The target is a baseplate J/gp47 family protein from Enterobacterales, with the sequence: GLPSDETLKAVQAHIDDQRPVTAKDTLVMAPEPLSTDISVRVSLDGLSLDEARTQITLVLTDYFRRLAPGEIAVRTQIGALISDITGVVDYELTAPTGNVVPEVSEKTVQWIRPGTITTGELK

The starting design is a 66-residue minibinder with the sequence: SLRDLAKEVEDFLKELYGDRVTITVEEYRDNNNRLVIKITVEDKEGEPLFLFFFIAKGIIAIVIPN

Backbone model:
Amino acid sequence: GLPSDETLKAVQAHIDDQRPVTAKDTLVMAPEPLSTDISVRVSLDGLSLDEARTQITLVLTDYFRRLAPGEIAVRTQIGALISDITGVVDYELTAPTGNVVPEVSEKTVQWIRPGTITTGELK
Amino acid sequence: SLRDLAKEVEDFLKELYGDRVTITVEEYRDNNNRLVIKITVEDKEGEPLFLFFFIAKGIIAIVIPN
Repeated sequence: GLPSDETLKAVQAHIDDQRPVTAKDTLVMAPEPLSTDISVRVSLDGLSLDEARTQITLVLTDYFRRLAPGEIAVRTQIGALISDITGVVDYELTAPTGNVVPEVSEKTVQWIRPGTITTGELK
Repeated sequence: SLRDLAKEVEDFLKELYGDRVTITVEEYRDNNNRLVIKITVEDKEGEPLFLFFFIAKGIIAIVIPN
């Protein structure tokens, strides 16, 4: 593979060398991962808990992996993905409790990554 | 512009790596309604080596997927 540090430095050096006024505001940086745990309880009809765990993990992992650095994870979008699974009758999302807002500053850009996804039954 | 910056980096990467990689460029609006330009650099076998994200005001985030 190609070394990431060398590539980062080469890209930064190239941008610095191309000094139009707009290039002076450019920061080249590796994002800081922000591992985000998800906890959900589901009510099921025609779907086993093990099948629900698998499908919920798949769709939410895909959702998180598509987020760009600095992009918020929207709690209602997470809920919609769970609700759209055939066999999920109802759900209660206990984590996250709100939208997940990564830090974006001059020093860091956080990048939301899927953490542990826990699926239980809603009574 | 963000597009001009992304094009400069795309051309630089093509020059640096030549035909050892495949470079894909996508442009879209994210959940924050930011313009995002994403450059994916893959090896000859299709494995991602680098992702470059060009996000408002020229922040470039480089990631190596595992």

The site has three parts. Binder helix 1 lies against a largely nonpolar helical face of the target that includes A10, V11, H14 and I15. Binder strand 4 pairs with a target strand through backbone hydrogen bonds to L27 and M29. Around the loop between binder strands 1 and 2, residues 30 to 34 meet the target loop that runs from P69 to V74. Every structure and every change in binding described here is a computed prediction, untested in the laboratory. All mutations are in the binder, and residues belong to it unless identified as the target's.

Round 1 applies Y17A/N31T to the starting design, and the modelled interface deteriorates. Y17 rests on target L2 and hydrogen-bonds to target T7, whereas alanine reaches neither. N31 hydrogen-bonds to target Y63, E71, Q77 and the I72 backbone, and threonine retains only the bonds to E71. Either loss could account for the result.

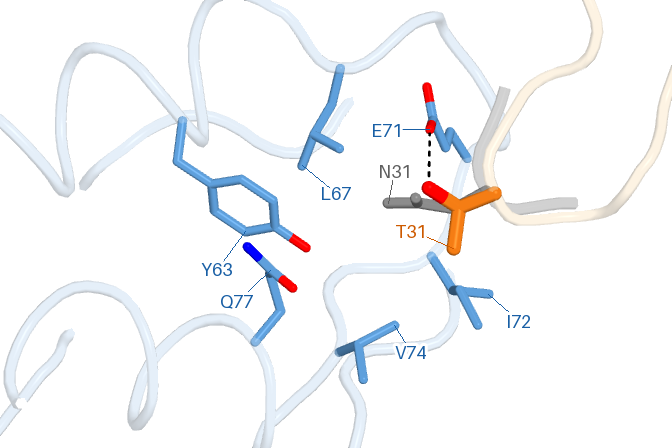
N31T beside target Y63, E71, I72 and Q77, with the old side chain in gray, the new one in orange and target residues in blue. Here and below, any dashes link polar atoms that lie close in one sampled model; the text goes by what most predictions agree on, which may be fewer bonds.

With Y17F in round 2, the modelled interface improves. Removing the hydroxyl ends the hydrogen bond to target T7, and the ring now leans on that threonine instead of target L2. Elsewhere, L51 gains contact with target W111, while V9 loses target V11. A wholly nonpolar ring may simply sit better here. Y17F is carried forward in the running best.

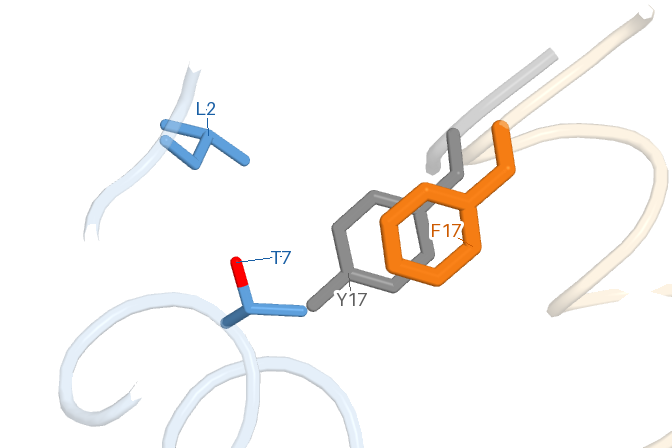
Y17F with target L2 and T7.

Round 3 tries I64V, and the modelled interface deteriorates. I64, in strand 4, only grazes target L8. The smaller valine meets target G1, L2 and P3 and forms a backbone hydrogen bond with G1. Although L5 and I62 also gain contacts, F17 leaves target T7 and L51 leaves target W111. Contacts with a potentially mobile chain end may be poor compensation for these losses.

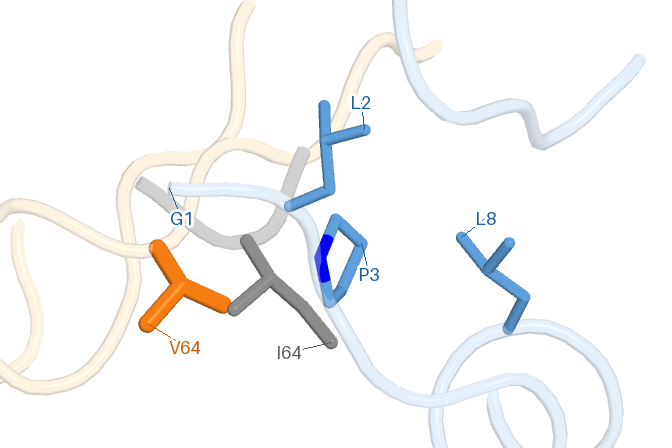
I64V with target G1, L2, P3 and L8.

Y28H/I55M follows in round 4, where the modelled interface deteriorates sharply. In the running best, Y28 in strand 1 brushes target R66 and A68, and I55 in strand 3 sits against target P69. The variant cannot be placed reliably on the target, so there are no new contacts to interpret, and neither mutation can be singled out.

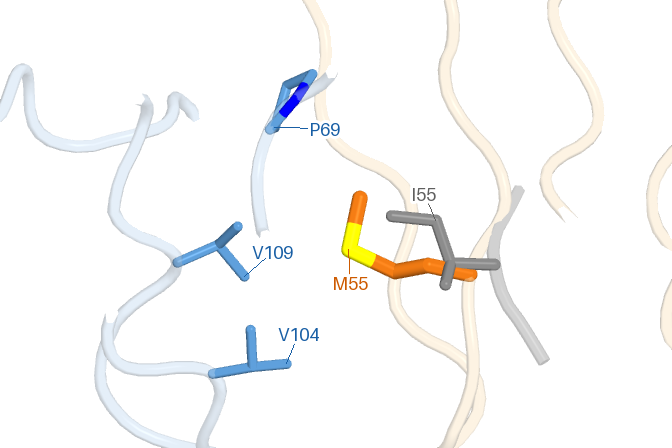
I55M near target P69, V104 and V109.

In round 5, F17Q makes the modelled interface deteriorate. Glutamine touches target L2 in place of T7, and the contact between L51 and target W111 disappears. Taken with the gain from Y17F, this suggests that position 17 prefers a hydrophobic ring to a side chain with a polar tip.

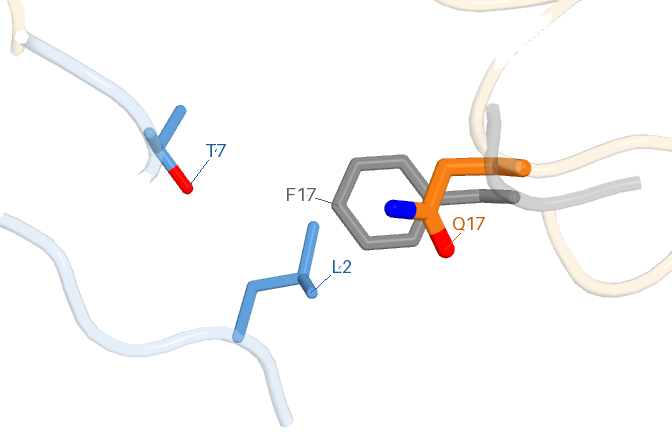
F17Q with target L2 and T7.

Round 6 introduces R20N/V36I and brings a large deterioration in the modelled interface. Loop position 20 has no lasting target contact as either residue, and position 36 in strand 2 gives up only a faint touch on target A68. Farther away, F12, F17 and N31 lose their links to target V11, T7 and Q77, respectively, although gains include a salt bridge from E8 to target R19. The damage appears indirect, perhaps arising from a change in how the binder packs internally.

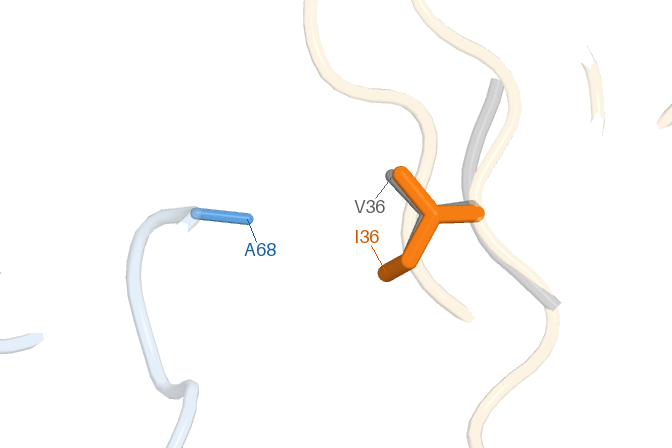
V36I near target A68.

A61Y, in round 7, leaves the modelled interface about the same. The alanine in strand 4 fits against target P31 and P69, whereas tyrosine only skims target M29. I55 and I60 lose packing on target P69 and V28, respectively, and G58 loses a backbone hydrogen bond with target L27. The contacts do not explain why these losses cost so little. The mutation is not kept.

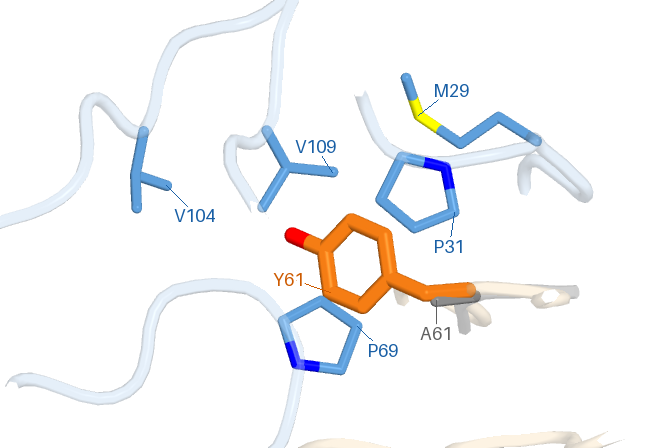
A61Y with target M29, P31, P69 and V109.

Under D30K/N31K in round 8, the modelled interface deteriorates severely, and no dependable binding arrangement emerges. D30 lies close to the like-charged target E71, so lysine there could in principle remove a repulsion. Lysine at position 31, however, cannot reproduce the compact amide that both donates and accepts hydrogen bonds at the target loop. That is a plausible cause, though the two mutations are not separated.

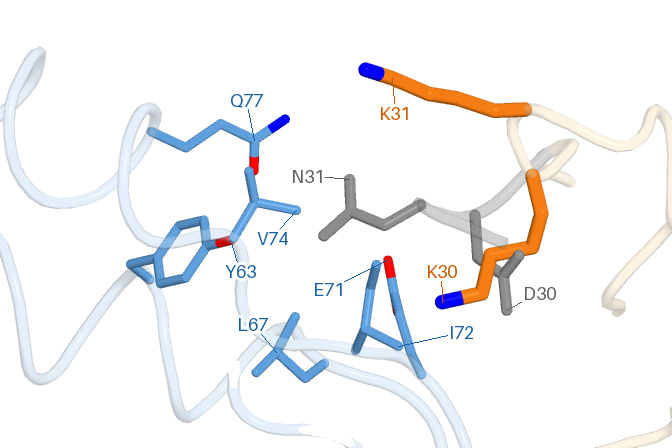
D30K/N31K laid onto the earlier design's pose, beside target Y63, E71, I72 and Q77.

Round 9 tests I59R/A61Y, and the modelled interface holds roughly steady. Position 59 in strand 4 exchanges packing on target V109 for glancing contacts with target D25, L27 and E106, with no salt bridge evident. Y61 lies against target M29, P69 and V109, while I55 again loses target P69. The tyrosine may cover some of the nonpolar surface that I59 vacates. Neither mutation is adopted.

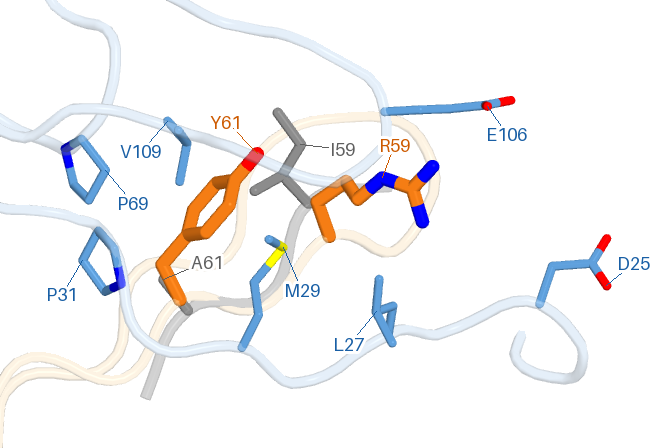
I59R/A61Y with target D25, L27, M29, P69, E106 and V109.

After E47N in round 10, the modelled interface is essentially unchanged. Neither glutamate nor asparagine at this loop position makes a persistent target contact, which is consistent with the charge mattering little. The running best retains E47.

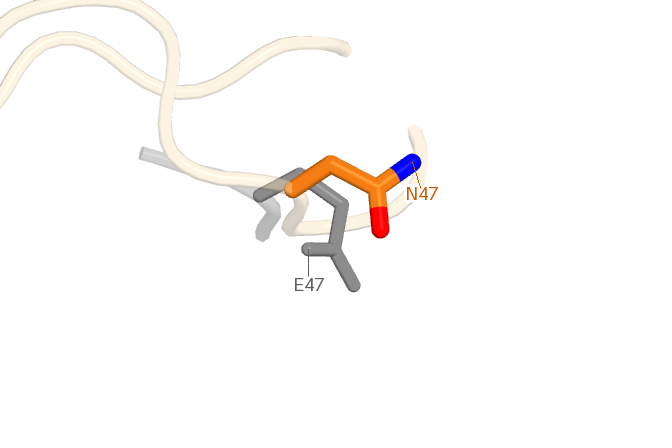
E47N, with no target residue close enough to be drawn.

Round 11 makes the mutations F12H/I59F, and the modelled interface deteriorates. F12 in helix 1 spans target A10, V11 and H14, but the smaller, more polar histidine hardly reaches A10. F59 preserves the contact with target V109 and adds target L27. The lost helix packing is therefore the likelier cause, although F12H is not tested alone.

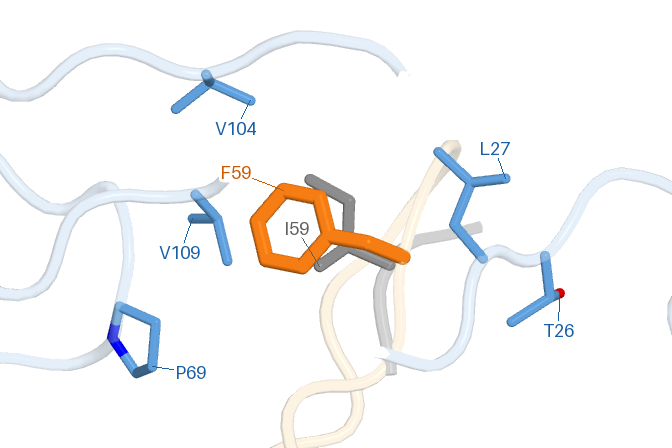
I59F with target T26, L27, V104 and V109.

With L51N/I59A in round 12, the modelled interface deteriorates. Asparagine drops the contact of L51 with target W111, and alanine drops that of I59 with target V109. Backbone hydrogen bonds from G58 and I60 to the target strand at L27 and M29 also vanish. Removing both hydrophobic side chains seems to loosen the strand pairing next to them.

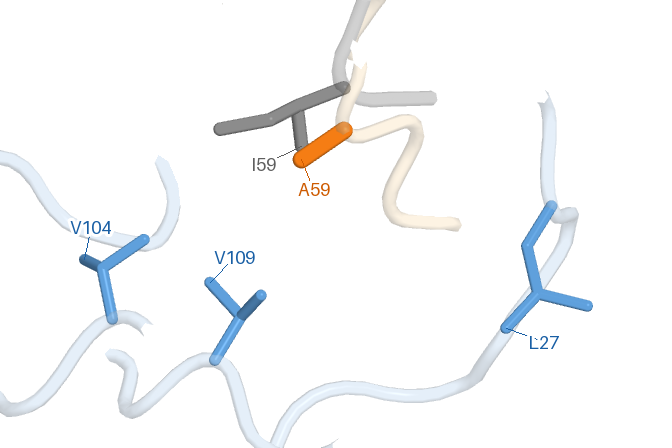
I59A near target L27, V104 and V109.

Round 14 applies A61Y/P65A, and the modelled interface improves greatly. The binder shifts on the target. Position 61 moves from target P31 and P69 to a broad patch formed by target L27, M29, S105 and V109. A65 settles against target P31 and W111, where proline had no stable contact. E8 gains a hydrogen bond to target H14 and L49 reaches target T7, while V9, F50 and L51 lose target I15, T7 and W111, respectively.

Because A61Y alone is neutral on the same running best, P65A makes the difference, though whether it needs the tyrosine is unknown. Proline restricts the backbone and lacks an amide hydrogen, so replacing it may free strand 4 to pair in a new register. In keeping with this, target M29 now pairs with I64, and target D25 with I60. Both mutations join Y17F in the running best.

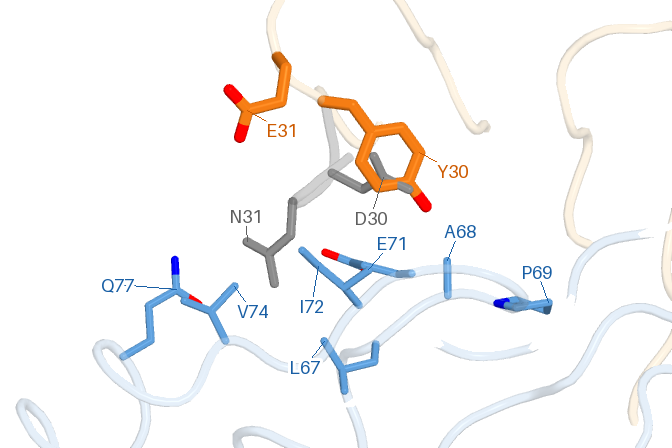
D30Y/N31E laid onto the earlier design's pose, beside target E71, I72, V74 and Q77.

Round 13, which precedes that pair of mutations and is judged against the design carrying only Y17F, tests D30Y/N31E, and the modelled interface deteriorates markedly, with no reliable placement of the binder. Glutamate removes the hydrogen-bond donor of the N31 side chain and would put a negative charge beside target E71. This is a likely cause, but an effect of the bulky Y30 cannot be excluded, and neither mutation is kept.

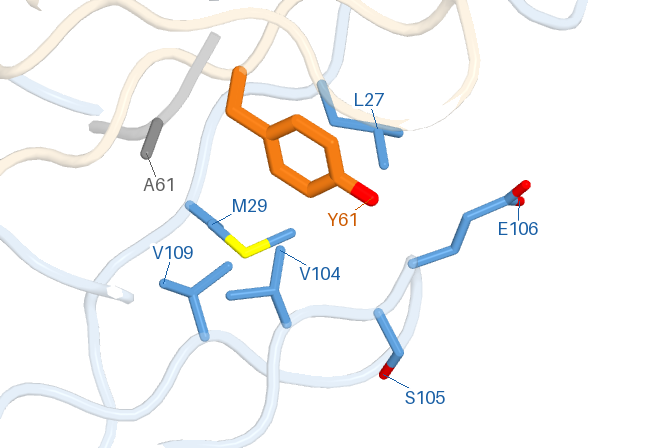
A61Y of round 14, with the old binder laid onto the new pose, beside target L27, M29, S105 and V109.

I62V in round 15 has little effect on the modelled interface. Valine keeps the backbone hydrogen bonds with target L27 and M29 and the packing on target V28, but no longer reaches target I15 or T26. L5 picks up target I15, which may offset the loss. The running best keeps I62.

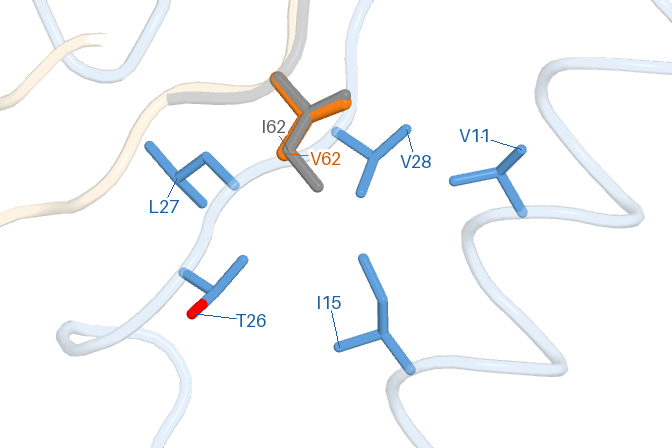
I62V with target I15, T26, L27 and V28.

Round 16 tries V9I, and the modelled interface stays much as it was. Valine in helix 1 touches target V11, and isoleucine extends to target I15 as well. The added contact brings no clear benefit, and V9 is retained.

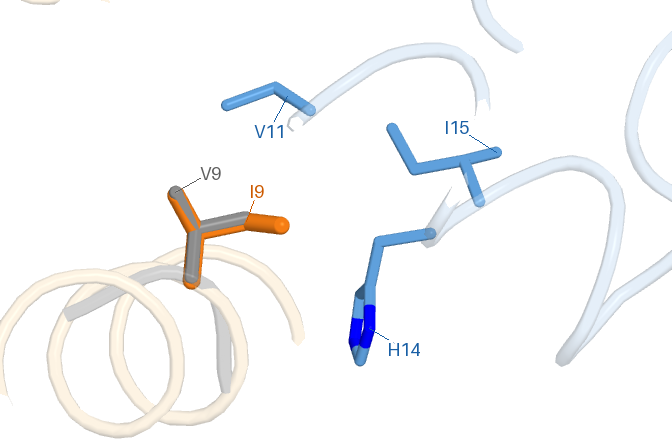
V9I with target V11, H14 and I15.

The best design overall is that of round 14, carrying Y17F/A61Y/P65A. Its interface is confidently predicted and, as modelled, greatly improved over the start. Its sequence is: SLRDLAKEVEDFLKELFGDRVTITVEEYRDNNNRLVIKITVEDKEGEPLFLFFFIAKGIIYIVIAN

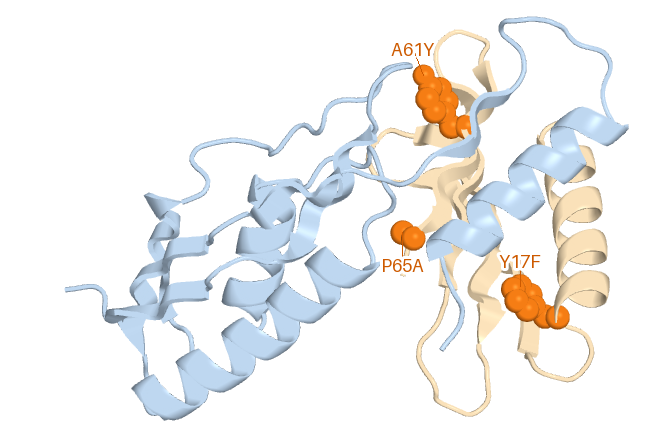
The whole final complex, with the target in pale blue, the binder in pale orange and the side chains that differ from the start as orange spheres.

The predictions favor a binder strand that pairs with the target backbone from D25 to M29 and covers the neighboring surface with largely nonpolar side chains. Tyrosine at 61 suits this arrangement when alanine replaces proline at 65. Branched hydrophobic residues occupy 60, 62, 63 and 64, with isoleucine and valine about equal at 62. On helix 1, the predictions favor phenylalanine at 17, near the target's N-terminus, and probably at 12, against target A10, V11 and H14, while position 9 accepts valine or isoleucine. At the target loop around E71, they favor keeping N31 and its hydrogen bonds: every variant that replaces it fares worse, though each also carries a second mutation.

The changes to avoid, as modelled before the strand shifts, are glutamine at 17, valine at 64 and the joint loss of hydrophobic bulk at 51 and 59. Sparse contact does not make a position safe to change, since E47N is neutral but R20N/V36I and Y28H/I55M both carry large predicted penalties.